Q: What is the target, and where does the antibody sit on it?

A: The target is ErpA, an iron-sulfur cluster insertion protein from Xanthomonas campestris. The site spans several strands and the neighbouring helices and loops.

Q: These are the starting sequences, with the antibody Fv numbered sequentially along each chain.

ErpA: MSTLVSLPTAAPAPDYQSIDRPLNFSNAAAAKVRELIQEEGNAELALRVYIQGGGCSGFQYGFEFDENRAEDDLAVATDGVTLLVDPLSLQYLMGAEVDYTESLTGAQFVIRNPNAKTTCGCGSSFSV

Starting VH and VL: VH: QVQLVQSGAEVKKPGASVKVSCKASGYSITLRKMNWVRQAPGQGLEWMGEIDPLLGTTYYDEKFQGRVTMTRDTSISTAYMELSRLRSDDTAVYYCARAQAGDYGSMDYWGQGTTVTVSS VL: DIQMTQSPSFLSASVGDRVTITCRASQSTFIYLAWYQQKPEKAPKRLIYKASSLQSGVPSRFSGSGSGTEFTLTISSLQPEDFATYYCQQVFYLSYTFGQGTKLEIK

Backbone model:
């Protein structure tokens, strides 16, 4: 049995289709956050993601639960769970995805950030 | 009513370890990061590190890296700070302090402080 | 680490005076700076967060201003209970650095 493989003859220009969402909140992450909110017994909680100076690559990601929302927060809902980000952090997180992974080595929230120039081996720090 | 109550004063010899507890009440300990700050006699405030009690993740100031361990037991709403290989210049009052919710929270509630004296 | 430098280190003033304490950061902390008051033998008490937001229960004679690298705490009319040590702290960069403190004494 043979498989036909096509080779590209020239690299196409990057497709700059508009990003549908400024920040993506995966189903896996939303499911984990919902579980944690239920354990707290407070339906008003949302997950806040932010950038913070410091860490091994110059910036790092922060997460916290927040029952308050500022007027200028970006709010992203997935499966009834809200992700919040402030305008300063959004400049560094535009087009990123907040995800949650489980593997044999552990479980954690993961940020997939297209703006990151480098990422620390732990995945929690970045530079631009 | 948020309250942070710390364990009592301790006298230690150089080379020993100390573990200070901070019991939180009036809020769910998992909702706020806990900070540890110390103050040597007659000196200013020195930030030591933080723990996220929900996730258990920590960040320590470089000065204490390798000697400090911050932990928690959420079932009894208690955070801990352990400092090892004590020396005389570790003599200080040690505070736990809760970070405010929201982006970039500063410390809205403080424990009463725990005096640790290191002398031979 | 971000260095936080307060000035002055000591300030002597009379009840009723207007006083100003400044805090300078070695890099921009945007607005993420807090001010604390500490009295002898007591834990610090937060006065101001996010540079200018007054903590609930803190008298309105306290105010904060500034952004970036330069911040100011102002007490518009000193009261007897205001004689204490004041600290700034930046909370944007880990580690969350304190200034060295300003001791405000009775003249």

What kind of evidence do the answers rest on?

A: All structures and outcomes here are computed predictions, not laboratory measurements.

Q: Trial 1 changes Y to G at VH position 104 and Y to L at VL position 96. What happens?

A: It ranks about level with the start, which remains the running best. In CDR-H3, VH Y104 lies against target Y50, I51 and Q52 and hydrogen-bonds to S89 and the I51 backbone; glycine offers only a backbone bond to Q52. VL L96 loses the tyrosine's bond to target Q52. New contacts, including VH K33 with that glutamine, may compensate.

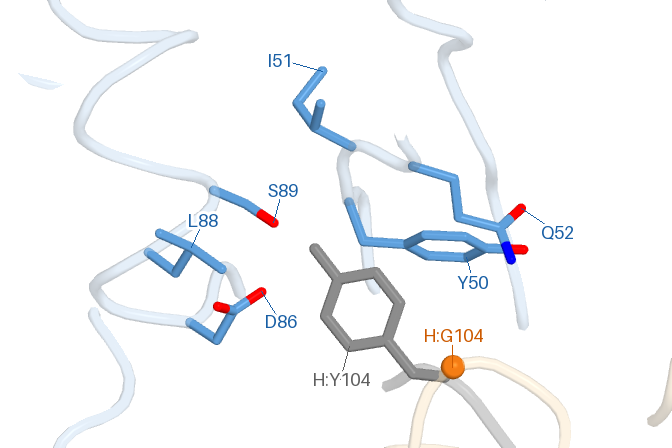
Y to G at VH position 104 beside target Y50, I51 and Q52, with the old side chain gray, the new one orange and target residues blue. Only one of the repeated predictions is pictured each time, with dashes for its possible hydrogen bonds; the discussion ignores those that don't recur across predictions.

Q: What about trial 2, D to Y at VH position 103 with F to E at VL position 92?

A: It is far less likely to bind, by the model, and cannot be placed reliably on ErpA. VH D103 sits near the like-charged target D86, while VL F92 touches target G53 and L88. A charge in that nonpolar contact may be costly, but neither mutation is isolated.

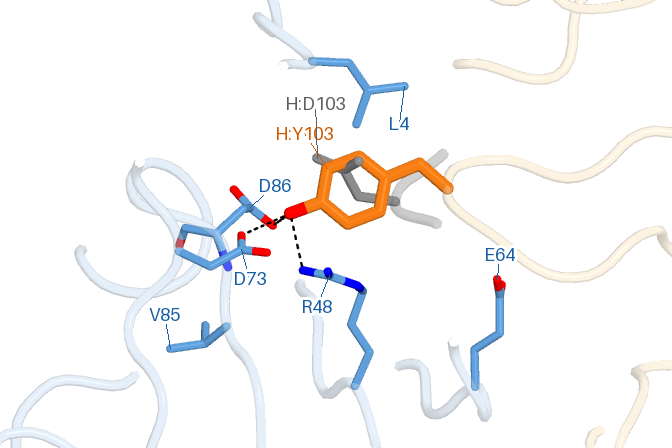
D to Y at VH position 103, with target R48, E64 and D86.

Q: Trial 3 is F to Y at VL position 30. Does the hydroxyl matter?

A: The ranking hardly moves. This CDR-L1 ring keeps its contact with target L88 and adds a hydrogen bond to the L7 backbone, but VH Y104 loses target I51, perhaps cancelling the gain.

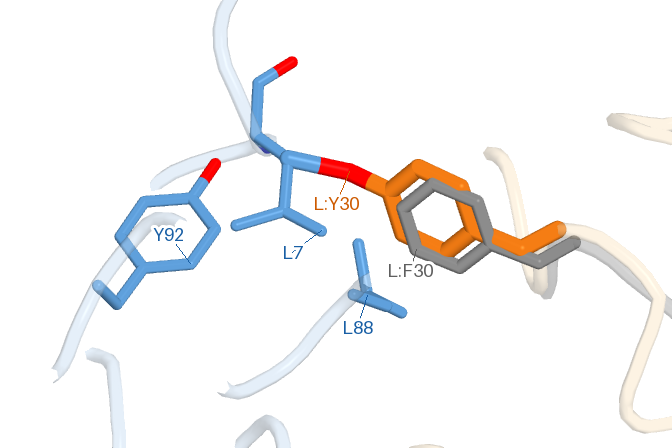
F to Y at VL position 30, near target L7 and L88.

Q: And trial 4, Y to W at VH position 104 with F to V at VL position 30?

A: The pair is predicted to bind far worse, with no dependable arrangement of the complex. Tryptophan may be too bulky for the tyrosine's place beside target Y50, and valine too short to reach target L88, though either could be responsible.

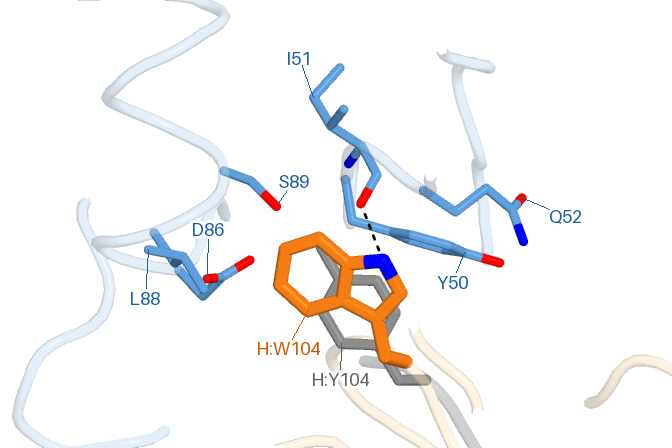
Y to W at VH position 104, with target Y50, Q52 and S89.

Q: Trial 5 combines K to M at VH position 33, Y to F at VH position 104 and Y to Q at VL position 96. How does it fare?

A: Predicted binding is about unchanged. VH M33 drops the hydrogen bond to target Y50, VH F104 retains only its contact with Y50, and VL Q96 just grazes target Q52. New contacts between VH L55 and the target's C-terminal tail may offset these losses.

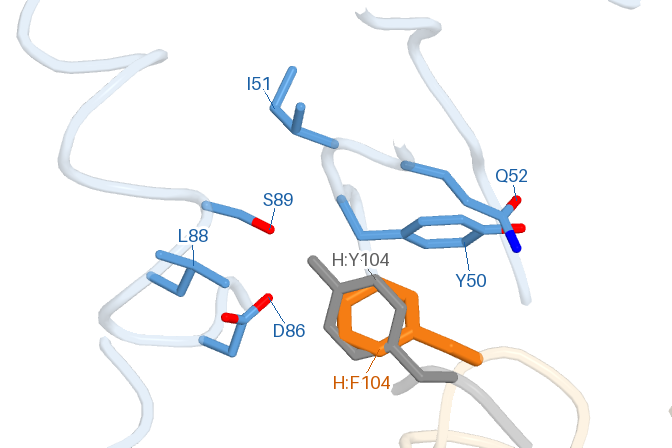
Y to F at VH position 104, with target Y50, I51 and S89.

Q: What does Y to S at VL position 96 do in trial 6?

A: It is predicted to strengthen binding and becomes the running best. Serine gives up this CDR-L3 tyrosine's contacts with target Q52, but the VL V91 backbone now bonds to Q52, and VH Y104 gains a bond to target D86. Removing the ring may let Q52 settle against the loop. Similar relief could have masked losses in trials 1 and 5.

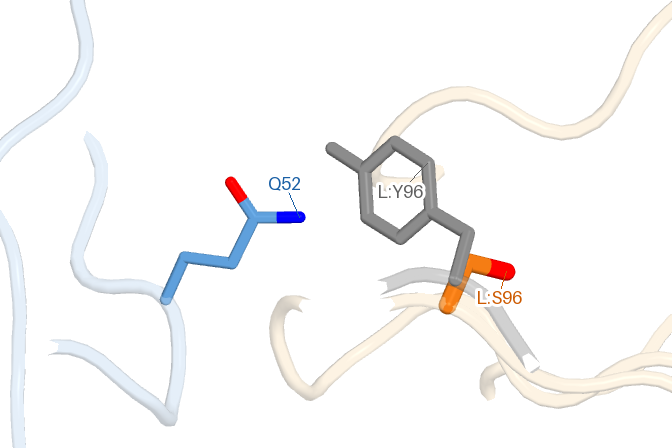
Y to S at VL position 96, beside target Q52.

Q: With VL S96 kept, trial 7 changes Y to G at VH position 104, T to V at VL position 29 and F to Y at VL position 30. What follows?

A: It ranks worse. VL position 29 makes no lasting contact either way, and VL Y30 still meets target L88. The likeliest cause is glycine, which forfeits the hydrogen bonds to target I51, D86 and S89.

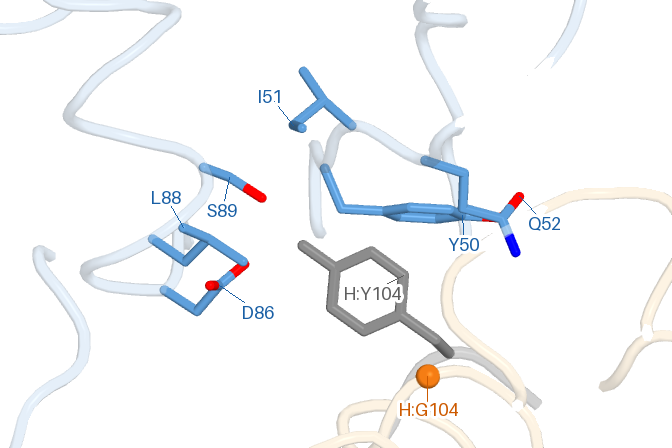
Y to G at VH position 104, with target I51, D86 and S89.

Q: Trial 8 makes two VL mutations, F to Y at position 30 and V to Y at position 91. What is the result?

A: The model finds it less likely to bind. Both positions keep their contacts, with target L88 and Q52 respectively. The cost may be indirect, since VH L31 loses target E40 and F65, and VH A101 loses target E64.

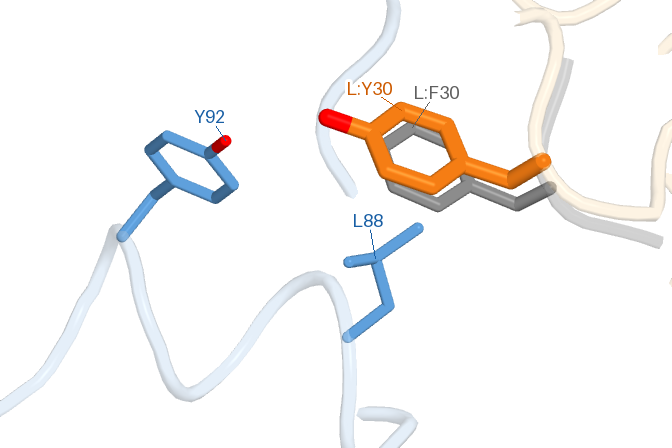
F to Y at VL position 30, with target L88 and Y92.

Q: How about trial 9, L to S at VH position 55?

A: It ranks about the same and is not kept. This CDR-H2 leucine only brushes target S2, and serine has no stable partner, so little seems to depend on it.

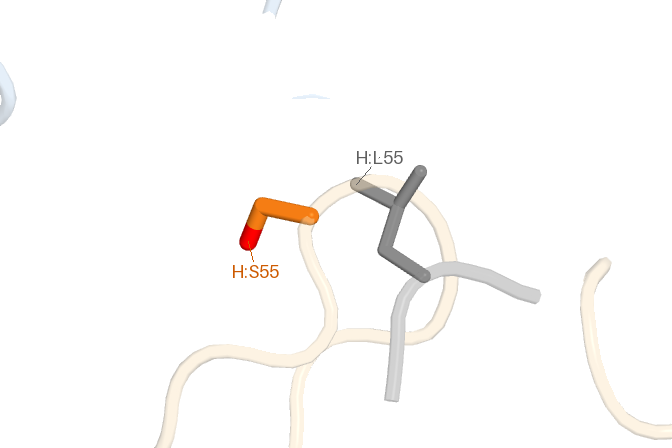
L to S at VH position 55, with no target residue near enough to draw.

Q: And G to K at VH position 102, in trial 10?

A: That is predicted to weaken binding. The glycine's backbone hydrogen bond to target E64 gives way to glancing contacts with target R48, E64, D66 and N68. Lysine forms no salt bridge despite the nearby acids, and its bulk may displace CDR-H3, as VH Y104 also loses contacts.

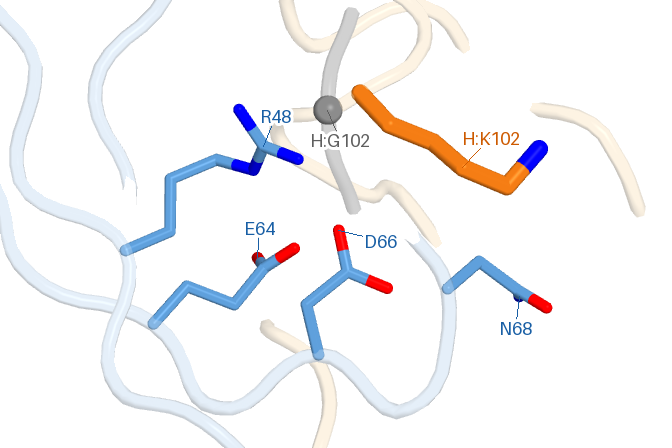
G to K at VH position 102, among target R48, E64, D66 and N68.

Q: Trial 11 changes T to H at position 57 and A to R at position 101, both in VH. How does it rank?

A: Far worse. VH position 57 stays off the target. VH A101 rests against target E64 and D66; arginine forms salt bridges with both but also approaches the positive target R48. The antibody shifts and VH G102 loses its bond to E64, suggesting that the new charge pairs cannot make up for a disturbed fit.

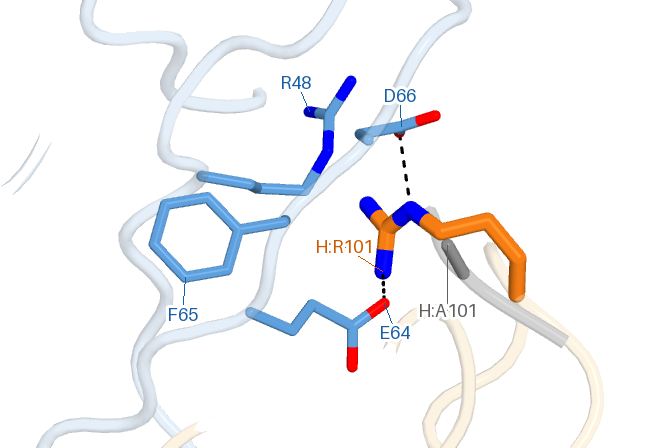
A to R at VH position 101, with target R48, E64 and D66.

Q: Trial 12 brings T to A at VH position 30, L to F at VH position 54 and Y to F at VL position 93. What comes of it?

A: It ranks slightly better, and all three mutations join the running best. Where VH L54 touches target F65, phenylalanine also reaches L47, F63 and F109. VH A30 loses a hydrogen bond to target E40, and VL F93 stays against target G53. Fuller coverage of the hydrophobic patch is a plausible but unproven reason for the small gain.

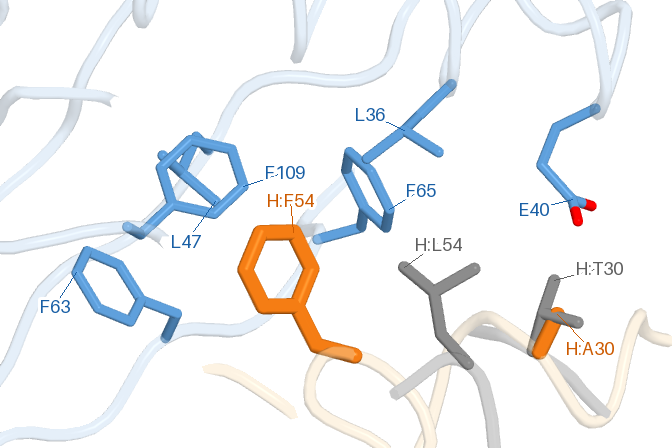
L to F at VH position 54 and T to A at VH position 30, with target E40, L47, F63, F65 and F109.

Q: What of trial 13, L to I at VH position 31 with V to Y at VL position 91?

A: It is predicted to bind worse. In CDR-H1, isoleucine keeps target E40 and F65 but loses L45. VL Y91 preserves the backbone bond to target Q52, while VH Y104 loses its bond to target I51. Trial 8 also contains VL Y91, which casts suspicion on the larger side chain without isolating it.

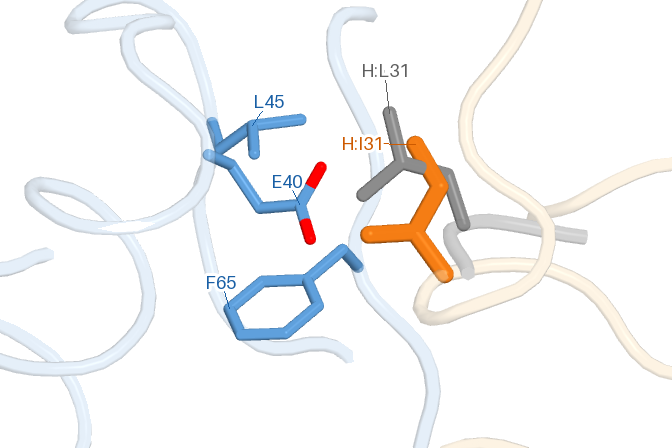
L to I at VH position 31, with target E40, L45 and F65.

Q: Trial 14 has A to E at VH position 101, Y to R at VH position 104 and V to N at VL position 91. Where does it land?

A: About level with the running best, which stays. VH R104 turns the hydrogen bond with target D86 into a salt bridge, whereas VH E101 puts a negative charge beside target E64 and D66. These effects may cancel. VL N91 keeps the backbone bond to target Q52.

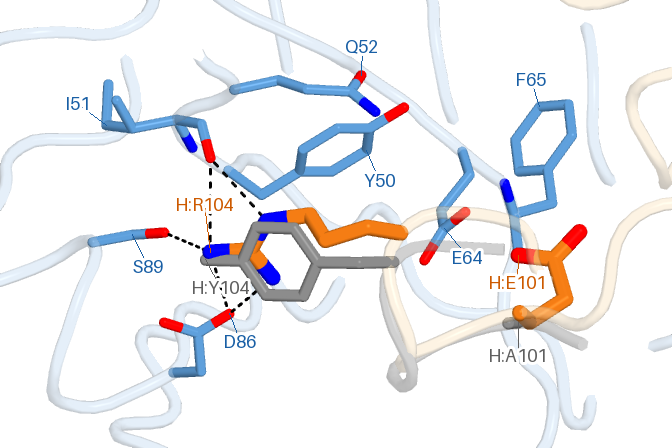
Y to R at VH position 104 and A to E at VH position 101, with target Y50, E64 and D86.

Q: In trial 15, VH takes A to M at position 30 and A to N at position 101. What is the effect?

A: Binding is predicted to weaken. Methionine, like alanine, only skims target E40. Asparagine adds a bond to the target F65 backbone, but VH F54 loses target L47 and F63, which may matter more.

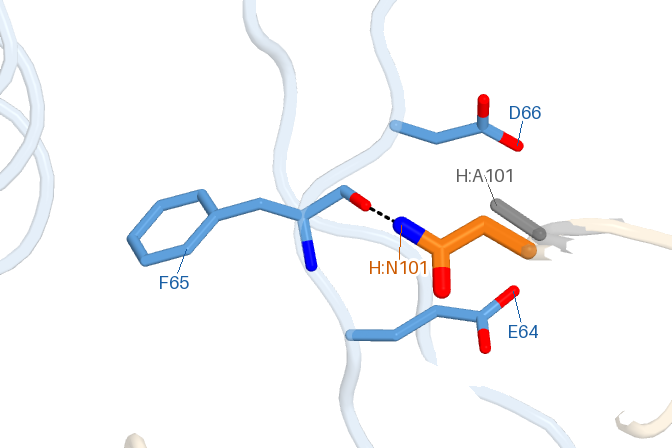
A to N at VH position 101, with target E64, F65 and D66.

Q: Trial 16 pairs Y to R at VH position 104 with M to L at VH position 107. How does that compare?

A: It is more likely to bind, by the model, and both mutations are carried forward. Arginine keeps the tyrosine's contact with target Y50 and its bonds to S89 and the I51 backbone, while forming a salt bridge with D86. That charge pairing probably helps, although VH L107, which has no lasting target contact, could contribute by shaping the loop.

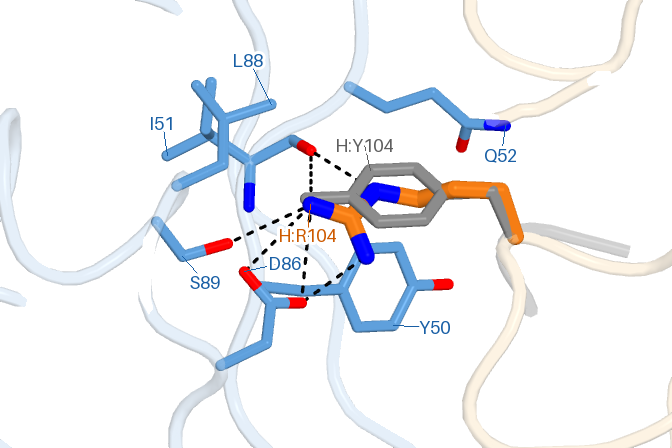
Y to R at VH position 104, with target Y50, I51, D86 and S89.

Q: What happens in trial 17, with R to G at VH position 104?

A: The design ranks far worse. The arginine's salt bridge, hydrogen bonds and contact with target Y50 all vanish, leaving a faint touch on target Q52. As a lone mutation, it shows how heavily predicted binding in this design depends on that side chain.

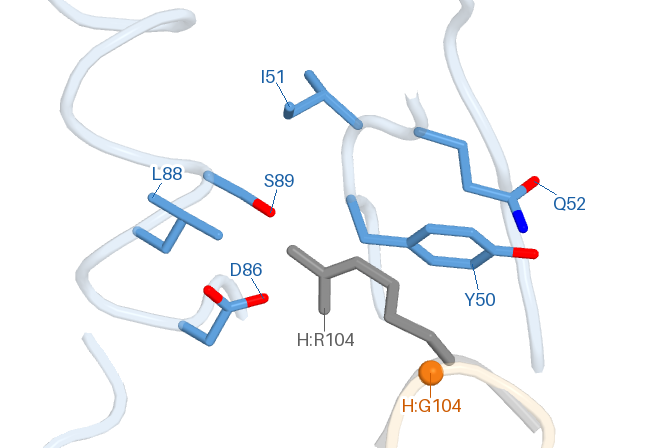
R to G at VH position 104, with target Y50, Q52 and D86.

Q: Trial 18 changes L to I at VH position 31, A to N at VH position 101 and L to Y at VL position 94. What does the model say?

A: It is predicted to bind worse. VH I31 keeps the leucine's contacts this time. VH N101 bonds to the target F65 backbone as VH R32 loses that bond, and VL Y94 retains its backbone bond to target G53 but no longer lies against Q52. The contacts do not single out a cause.

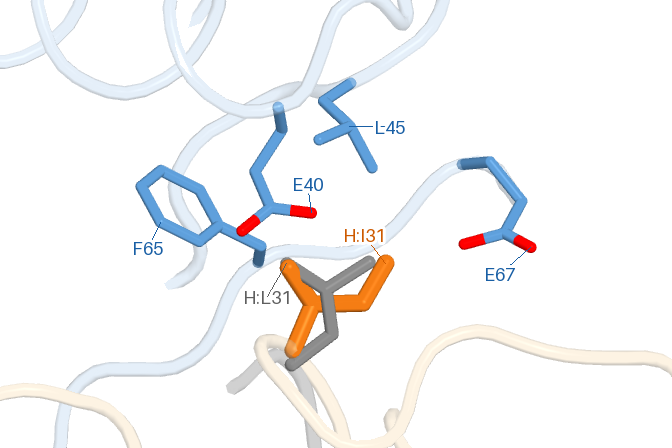
L to I at VH position 31, with target E40, L45, F65 and E67.

Q: And trial 19, F to L at VL position 92?

A: Its rank is essentially unchanged, so phenylalanine stays. Leucine gives up the ring's contacts, including target F59 and L88, but keeps the backbone bond to target G53, adds one to Q52 and touches L7. The backbone may matter more here than the ring.

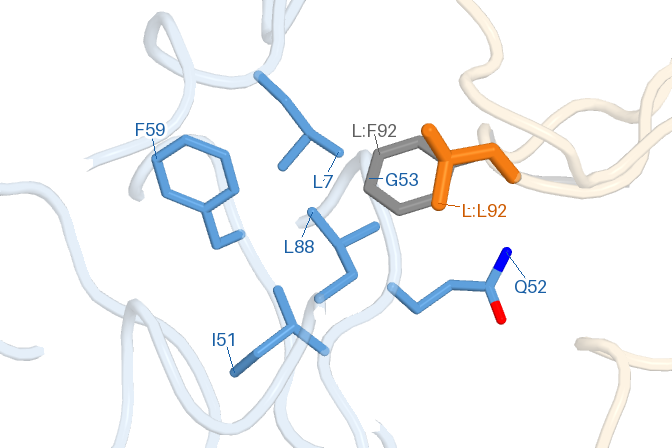
F to L at VL position 92, with target L7, Q52, G53, F59 and L88.

Q: Which design is best overall?

A: The one from trial 16, which ranks far better than the start and has a confidently predicted interface. It carries A30, F54, R104 and L107 in VH, and F93 and S96 in VL.

Final VH and VL: VH: QVQLVQSGAEVKKPGASVKVSCKASGYSIALRKMNWVRQAPGQGLEWMGEIDPFLGTTYYDEKFQGRVTMTRDTSISTAYMELSRLRSDDTAVYYCARAQAGDRGSLDYWGQGTTVTVSS VL: DIQMTQSPSFLSASVGDRVTITCRASQSTFIYLAWYQQKPEKAPKRLIYKASSLQSGVPSRFSGSGSGTEFTLTISSLQPEDFATYYCQQVFFLSSTFGQGTKLEIK

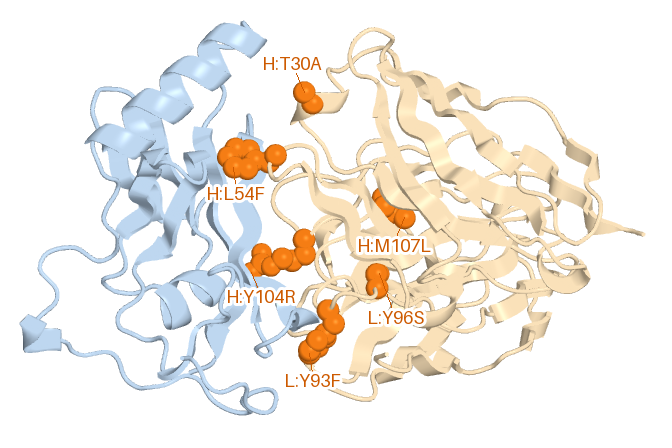
The whole final complex, with ErpA pale blue, the antibody pale orange and side chains that differ from the start as orange spheres.

Q: What does this target want from a binder?

A: The predictions favor arginine at VH position 104, where a long, positive hydrogen-bond donor reaches target I51, D86 and S89. They favor nonpolar side chains around target F65, with leucine at VH position 31 and, tentatively, phenylalanine at 54. Small residues suit VH positions 101 and 102 beside target E64 and D66, while VH S28 and K33 supply hydrogen bonds to target E40 and Y50.

In VL, they favor backbone bonds from positions 91, 92 and 94 to target Q52 and G53, a small serine at 96, and a ring at 30 against target L88.

They argue against lysine at VH position 102 and against replacing VH R104 with glycine. With less certainty, because the mutations come in combinations, they also disfavor larger residues at VH position 101, tryptophan at VH position 104, tyrosine at VL position 91 and glutamate at VL position 92.